The target is a BON domain-containing protein from Kocuria.

Target sequence: MTVITRTARPTATPVRDDVLRSLSARGIAVSSADVLSEGREWSVVVSGRPAALTETEVRIAVWNTVLNHTAVHGLPEPVDGVRIRLDG

Starting binder, a nanobody, numbered sequentially along its chain: QVQLQESGGGLVQAGGSLRLSCAASGRTSSRYDMGWFRKAPGKEREFVAAIDWNGDDPYYADSVKGRFAFSRDNAKNTVYLQMNSLKPEDTAVYYCVAIRVEPLERNDLKFIWYWGQGTQVTVSS

Predicted starting complex, target first:
């Protein structure tokens, strides 16, 4: 039963960390980011943003950053979508 | 669900202009934000411009501000990207995208993308 001992598939943790770091540098605070369905969907909760950015601008910044970093890391595009909640 | 057809790409000298069009068909009564992205060889797909479903203020990447103008004609279900002062760095396949926004709760939205097939823009020096 050697097939069962293979290591787990690469996770999206480095991508998620890069996305959070990039958003933080722009003043967008994220309280959680879940990568679901093997990268097909993301769920992101924003807890803070600069007053100069509208809600629309924040949402564009979040999903555009997700798309750019998933591509850099060779992960599948989140074709089932990116869910963005603005709590702050 | 929604179907997108880009047109207007081609070969142009630096400093020149092109106008891209993207006609939407199929289920066009849904609330779609529209956008343009581009992919150059060896680079990641890059955001260019977006316009919300109301057709109000377009938003641009810094690299194209002042040179590109994005507009929407809802009567024709068509969006346009006027590209002026083109540079070799603008060479890319340009993709039209329809973005479905699904409201789940008050401030909780889900975004899903529907991509066109792309149109090539080549800017020679």
């Amino acid at each position: 039963m050697t097939v069962i001992t293979r290591t787990a598939r690469p996770t999206a943790t480095p991508v998620r960390d890069d996305v959070l770091r990039s958003l933080s540098a722009r003043g967008i605070a994220v309280s959680s980011a879940d990568v679901l369905s093997e990268g097909r969907e993301w769920s992101v909760v924003v807890s803070g943003r600069p007053a100069a950015l509208t809600e629309t601008e924040v949402r564009i910044a979040v999903w555009n950053t997700v798309l750019n970093h998933t591509a850099v890391h060779g992960l599948p595009e989140p074709v089932d979508g990116v869910r963005i909640r603005l709590d702050g | 669900q929604v179907q997108l057809q880009e047109s207007g790409g081609g070969l142009v000298q630096a400093g020149g202009s092109l106008r891209l069009s993207c006609a939407a068909s199929g289920r066009t009564s849904s609330r779609y934000d529209m956008g343009w992205f581009r992919k150059a060889p060896g680079k990641e797909r890059e955001f260019v411009a977006a316009i919300d479903w109301n057709g109000d203020d377009p938003y641009y990447a810094d690299s194209v501000k002042g040179r590109f103008a994005f507009s929407r004609d809802n009567a024709k279900n068509t969006v346009y990207l006027q590209m002026n002062s083109l540079k070799p760095e603008d060479t890319a396949v340009y993709y039209c995208v329809a973005i479905r926004v699904e409201p789940l709760e008050r401030n909780d939205l889900k975004f899903i993308w529907y991509w066109g097939q792309g149109t090539q823009v080549t800017v020679s020096s």

All structures and binding outcomes here come from computation, and none has been measured.

Step 1. Binder W113, in the CDR3 loop, rests against target W63, L67, G81 and V82. How does the W113I variant bind compared with the starting design?

Result: It is predicted to bind much more weakly and is dropped. I113 makes no lasting contact with the target, and the binder shifts position. Isoleucine is probably too small to span the helix and neighboring segment that the broad tryptophan ring covers.

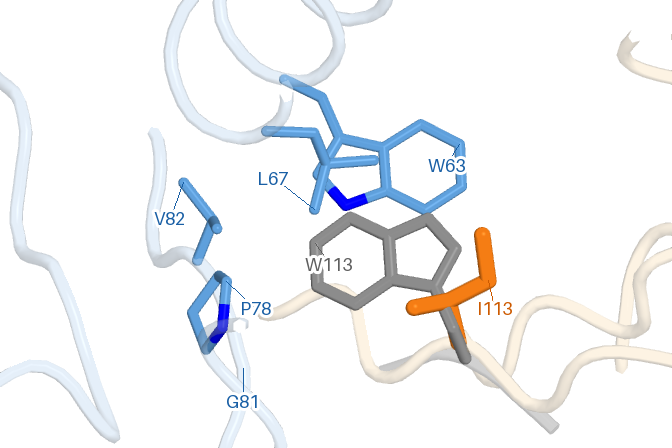
W113I beside target W63, L67, G81 and V82, with the old side chain in gray, the new one in orange and target residues in blue. The close-ups each come from a single predicted structure, whose polar contacts are dashed; the text follows the consensus of the predictions, so the two can differ.

Step 2. Binder N107, in CDR3, touches target L86 and shares a backbone hydrogen bond with it. Does N107R do anything to binding?

Result: Yes, it weakens predicted binding and is discarded. R107 still hydrogen-bonds to the backbone of target L86, but the backbone-to-backbone pairing and close fit are gone. A long side chain may disturb how the loop lies along this strand.

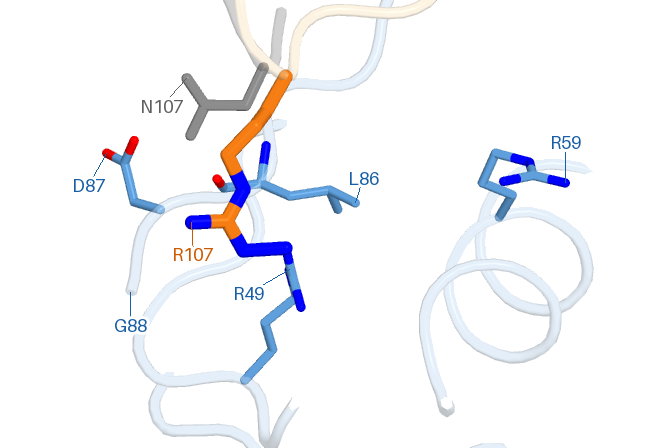
N107R with target R49, R59, L86 and D87.

Step 3. Binder L109, in CDR3, leans on target R59 and pairs its backbone with target I84. What does L109P do to complex formation?

Result: Complex formation is predicted to be strongly disfavored, so L109 stays. P109 keeps the bond to target I84 but loses R59. Binder N107 loses its backbone bond, and binder D108 and K110 lose their salt bridges to target R83 and E41, respectively. Proline's rigid ring probably distorts this whole stretch.

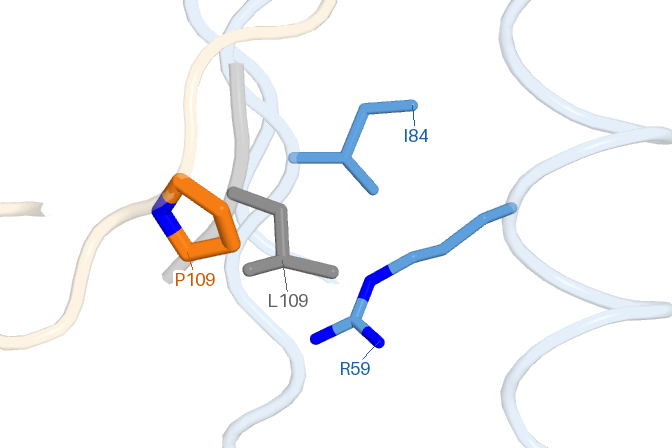
L109P with target R59 and I84.

Step 4. Binder Y59, in CDR2, touches target I60. Binder D108, in CDR3, lies against target R83 and R85 and forms a salt bridge with R83. Do Y59W and D108P together strengthen or weaken the complex?

Result: They weaken it greatly in the model, and neither is kept. Both new residues touch the same partners, but the salt bridge goes, as does the backbone bond from binder N107 to target L86. Proline may again strain the loop, though its effect cannot be separated from that of Y59W.

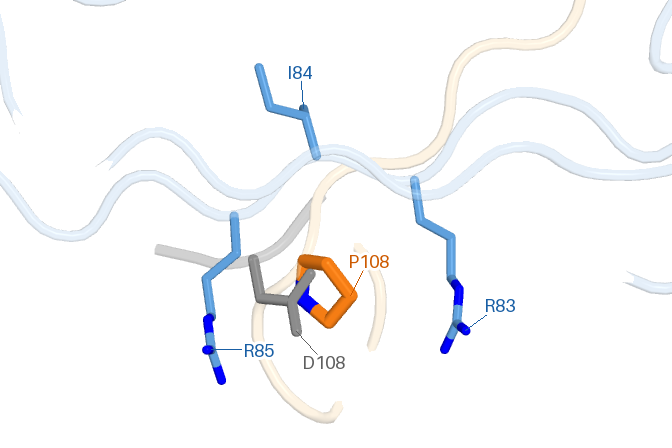
D108P with target R83, I84 and R85.

Step 5. D108V alone replaces the binder aspartate that lies against target R83 and R85. Where does this variant land relative to the best design so far, still the starting one?

Result: Its predicted binding is on par, and D108 is retained. V108 touches only target R85, but binder E105 gains a salt bridge to that arginine, and binder N107 hydrogen-bonds to target R85 and D87. These gains may offset the lost bridge to R83, which appears replaceable.

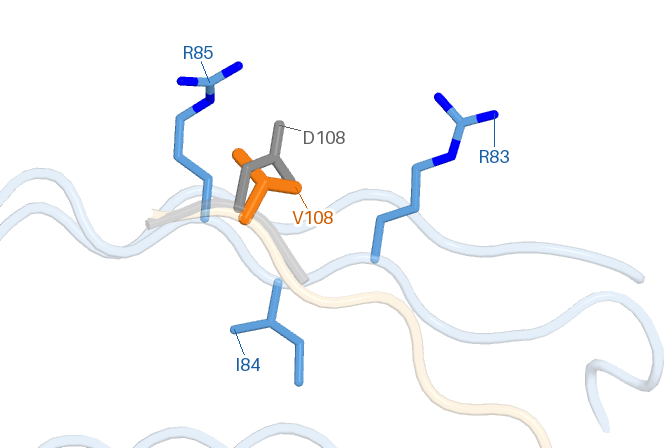
D108V with target R83, I84 and R85.

Step 6. Binder Y59 contacts target I60, and binder N107 pairs with target L86. How does a variant carrying Y59D and N107S bind compared with the best design so far?

Result: It is predicted to bind far more weakly and is set aside. The model cannot place it reliably on the target, so there are no contacts to interpret. Aspartate seems a poor partner for a hydrophobic isoleucine, but either substitution could be responsible.

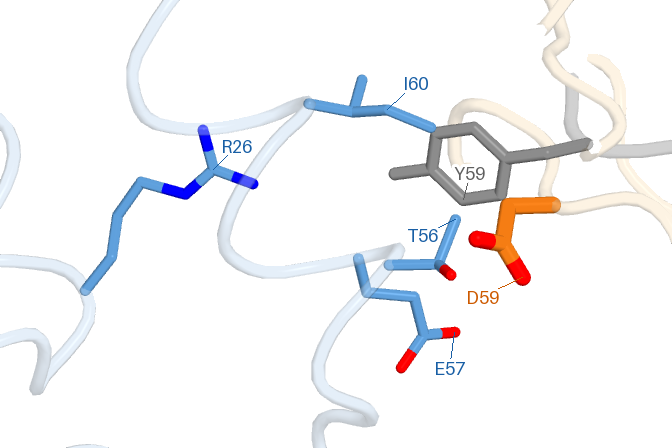
Y59D with target T56, E57 and I60.

Step 7. Binder D56, in CDR2, has no regular contact with the target, while binder L109 meets target R59 and I84. Does combining D56G with L109P affect binding?

Result: Yes, predicted binding falls sharply, and the pair is dropped. G56 makes no lasting contact either. As in step 3, P109 loses target R59, and binder N107 loses its backbone bond. Binder K110 also sits near the like charge of target R83. L109P was very costly alone, so it could account for this result.

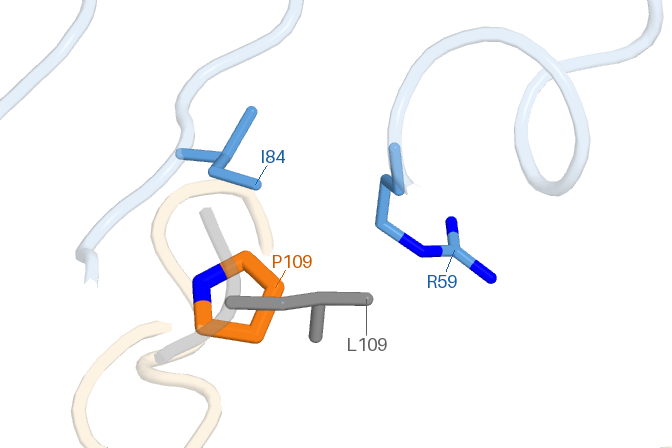
L109P, here made alongside D56G, with target R59 and I84.

Step 8. Binder D52, in CDR2, makes no consistent target contact, and binder L109 lies against target R59. What do D52E and L109E together do to complex formation?

Result: Complex formation is predicted to be favored, and this becomes the best design so far. E52, one carbon longer than aspartate, reaches target T56 with a hydrogen bond. E109 forms a salt bridge with target R59 and keeps its backbone bond to I84. Binder W115 trades a hydrogen bond to target E77 for contact with W63. Both glutamates find suitable polar partners, but their shares of the gain are unknown.

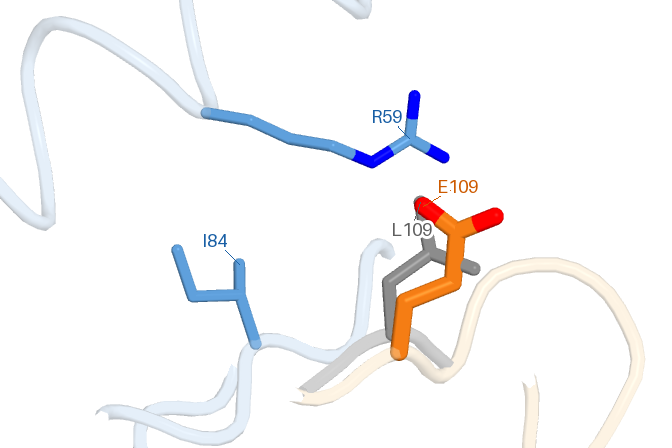
L109E with target R59 and I84.

Step 9. Binder L104, in CDR3, rests on target R83. Does L104D strengthen or weaken the complex?

Result: It is predicted to weaken it greatly, so L104 stays. D104 does form a salt bridge with target R83, but binder K110 ends up near that same positive charge, and binder W113 loses target G81. Leucine probably covers the arginine's hydrocarbon stem, a role that an exposed charge pair cannot fill.

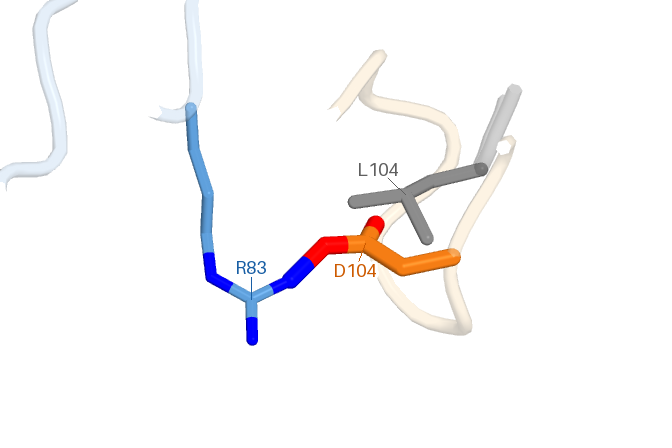
L104D with target R83.

Step 10. Binder I112, in CDR3, only grazes target V79, D80 and G81. Where does I112K land relative to the best design so far?

Result: Above it in predicted binding, so K112 joins E52 and E109. The lysine settles against target D80. No salt bridge appears, but a flexible, positive side chain plausibly suits this acidic loop better than a mostly unused hydrophobic one.

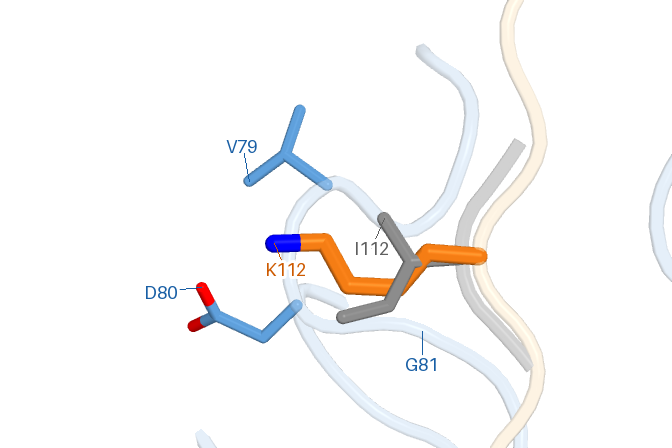
I112K with target V79, D80 and G81.

Step 11. L104E puts glutamate in place of the binder leucine that covers target R83. How does this variant bind compared with the best design so far?

Result: It is predicted to bind much more weakly and is not kept. E104 forms a salt bridge with target R83, and binder D108 gains one with R85, so the new contacts do not explain the drop. With aspartate giving the same outcome, the likely cost is the loss of leucine's nonpolar surface.

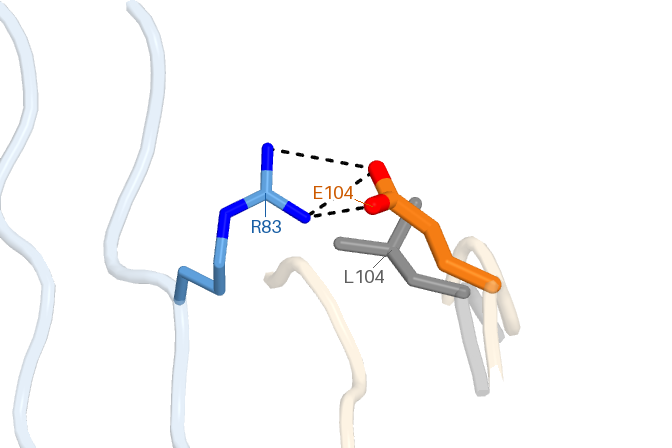
L104E with target R83.

Step 12. Binder K110, in CDR3, forms a salt bridge with target E41 and lies along R83. Does K110W make any difference to binding?

Result: Yes, it weakens modelled binding, and K110 stays. W110 touches target L36, E41, V82 and R83. Binder K112 takes over the bridge to E41 but leaves target D80, and binder F37 and R45 lose contacts with target N64. The broader contact apparently does not repay the lost charge and the rearrangement.

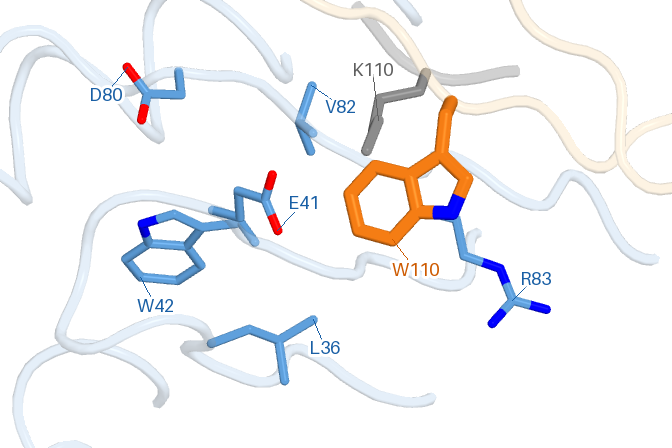
K110W with target L36, E41, V82 and R83.

Step 13. Binder E52 touches target T56 and hydrogen-bonds to it. What does E52I do to complex formation?

Result: Complex formation is predicted to be heavily disfavored, and E52 remains. I52 still touches target T56, but its side chain cannot hydrogen-bond. Binder W113 also loses target E77 and G81. The polar link may help hold the whole binder in position.

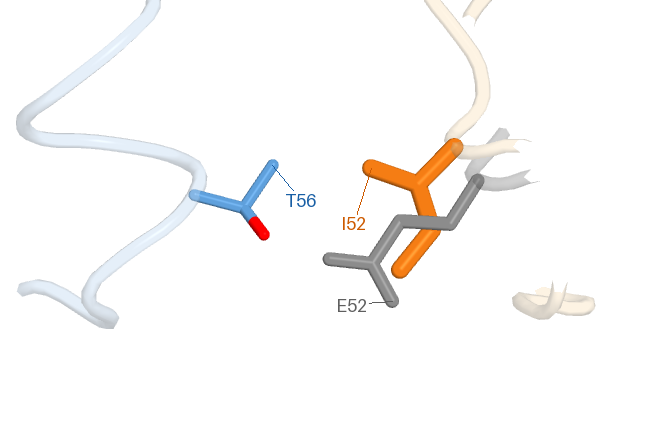
E52I with target T56.

Step 14. Binder F111, in CDR3, sits against target R59, W63 and I84, with a backbone bond to V82. Does F111W strengthen or weaken the complex?

Result: It strengthens the predicted complex and is carried forward with E52, E109 and K112. W111 keeps target R59, W63 and the backbone bond, while exchanging I84 for I60. Binder V97 now reaches target W63, and binder N107 and E109 add contacts with target R59. The larger ring probably fits the helix surface more fully.

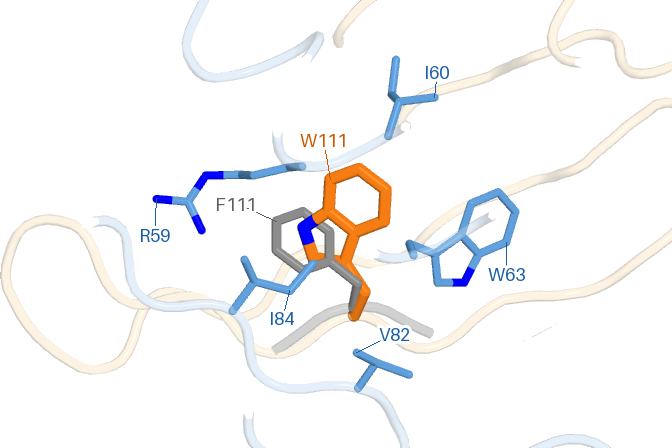
F111W with target R59, I60, W63, V82 and I84.

Step 15. Binder K110 now forms a salt bridge with target E41, touches R83 and hydrogen-bonds to the backbone of D80. Where does K110Q land relative to the best design so far?

Result: Below it in predicted binding, so the lysine stays. Q110 preserves the contacts with target D80 and R83 but loses E41. Together with step 12, this suggests that the positive charge matters here.

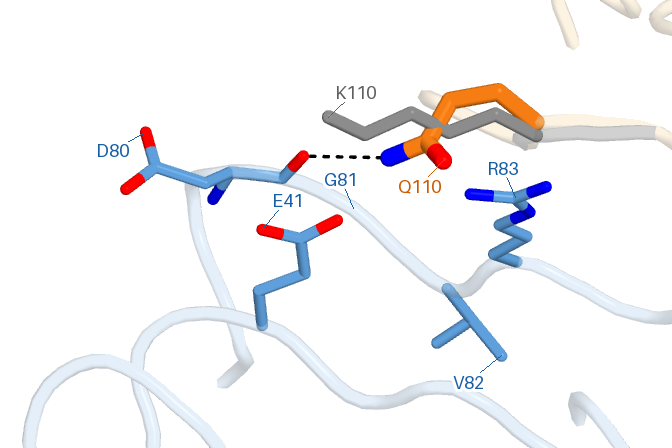
K110Q with target E41, D80 and R83.

Step 16. Binder R31, in CDR1, has no stable target contact. Binder W113 now touches target W63, L67, E77, P78, G81 and V82, and hydrogen-bonds to E77. How does a variant with R31N and W113H bind compared with the best design so far?

Result: It is predicted to bind more weakly, and neither substitution is kept. N31 also makes no lasting contact. H113 hydrogen-bonds to target W63 and E77 and still touches L67, but no longer reaches P78, G81 or V82. The smaller ring is the likelier cause, although R31N is not tested alone.

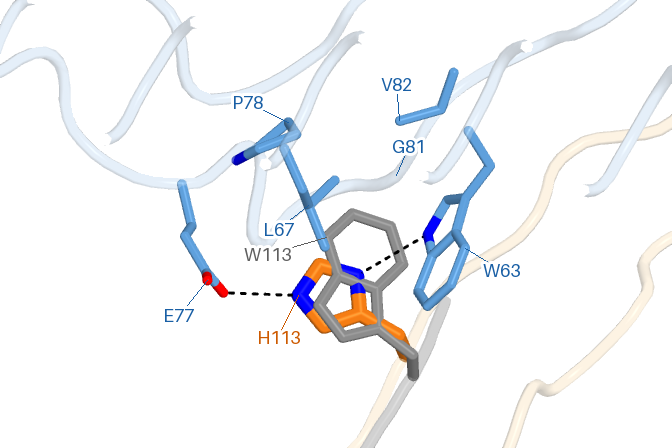
W113H with target W63, L67, E77, P78, G81 and V82.

Step 17. Binder I99, in CDR3, touches target W63, as does the wide-reaching binder W113. Do I99F and W113I together alter binding?

Result: Yes, predicted binding drops steeply, and both are discarded. No dependable bound arrangement emerges. W113I was already very costly in step 1, so this says little about phenylalanine at binder position 99.

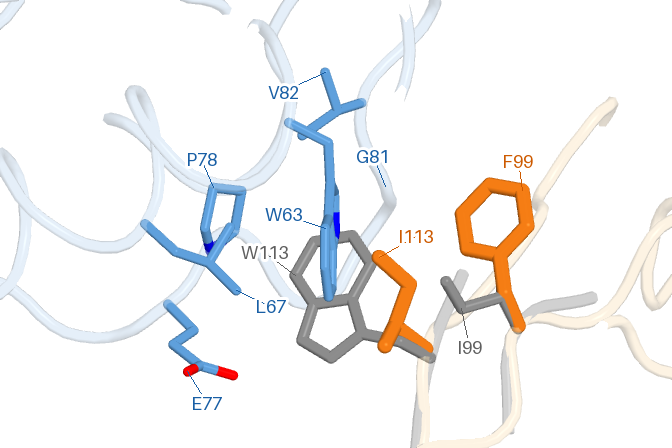
W113I and I99F, laid onto the earlier design's pose, with target W63, L67, E77 and V82.

Step 18. Binder E52 hydrogen-bonds to target T56, and binder D108 touches target R83 and R85, with a salt bridge to R83. What do E52W and D108E do to complex formation?

Result: Complex formation is predicted to be disfavored, and the pair is dropped. E108 keeps the salt bridge. W52 spreads over target T56, R59, I60 and W63 but loses the hydrogen bond, while binder R45 loses its links to target N64 and E77. The bulky ring may displace the framework, though D108E could also contribute.

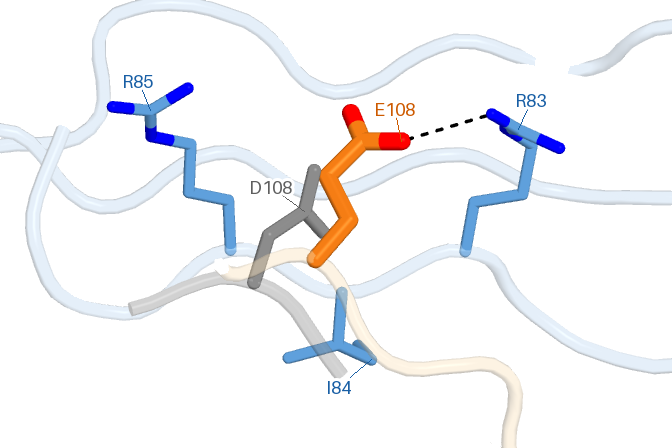
D108E with target R83, I84 and R85.

Step 19. Binder S29, in CDR1, makes no sustained contact with the target. Does S29L strengthen or weaken the complex?

Result: It weakens it greatly in the prediction, and S29 stays. L29 makes no steady contact either, yet binder R45 loses its salt bridge to target E77. An indirect effect on the binder's shape is possible, but the contacts do not explain so large a drop.

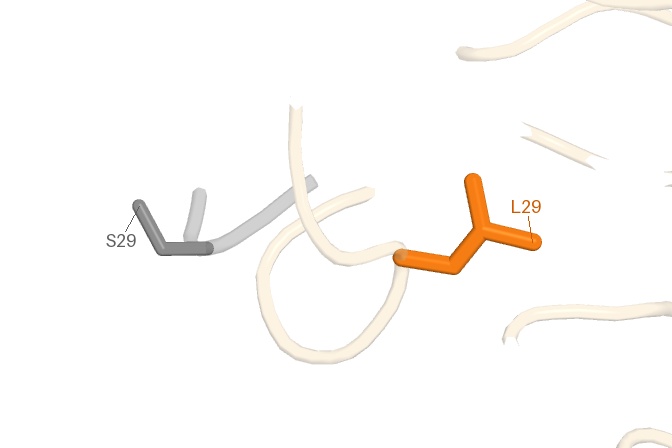
S29L, with the old binder laid onto the new pose and no target residue near enough to draw.

The best design overall comes from step 14 and carries D52E, L109E, F111W and I112K. It is predicted to bind far better than the starting design, and its interface is modelled with confidence.

Final sequence: QVQLQESGGGLVQAGGSLRLSCAASGRTSSRYDMGWFRKAPGKEREFVAAIEWNGDDPYYADSVKGRFAFSRDNAKNTVYLQMNSLKPEDTAVYYCVAIRVEPLERNDEKWKWYWGQGTQVTVSS

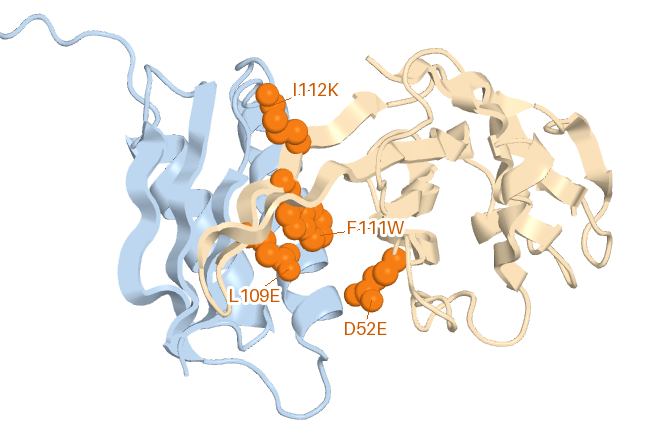
The final complex, with the target in pale blue, the binder in pale orange and the side chains that differ from the start as orange spheres.

Against this target, the predictions favor a CDR3 that runs along the strand bearing V82, I84 and L86, bonded to their backbone through binder positions 111, 109 and 107. Large aromatic side chains carry the contact with the adjacent helix. Tryptophan does best at binder positions 111 and 113, around target W63, with support from binder F37, V97, I99 and W115.

Around that core, the predictions favor specific polar partners: lysine at binder 110 for target E41, lysine at binder 112 beside target D80, and glutamates at binder 52 and 109 for target T56 and R59, although those two were introduced only together. Binder 104 does best as leucine, despite facing an arginine, while binder 108 tolerates valine.

The predictions argue against proline at binder 109 and possibly 108, arginine at 107, acids at 104, smaller side chains at 113, and giving up the charge at 110 or the hydrogen bond at 52. Extra contacts or salt bridges do not guarantee better predicted binding, and even a residue away from the interface, such as binder S29, may not be free to change.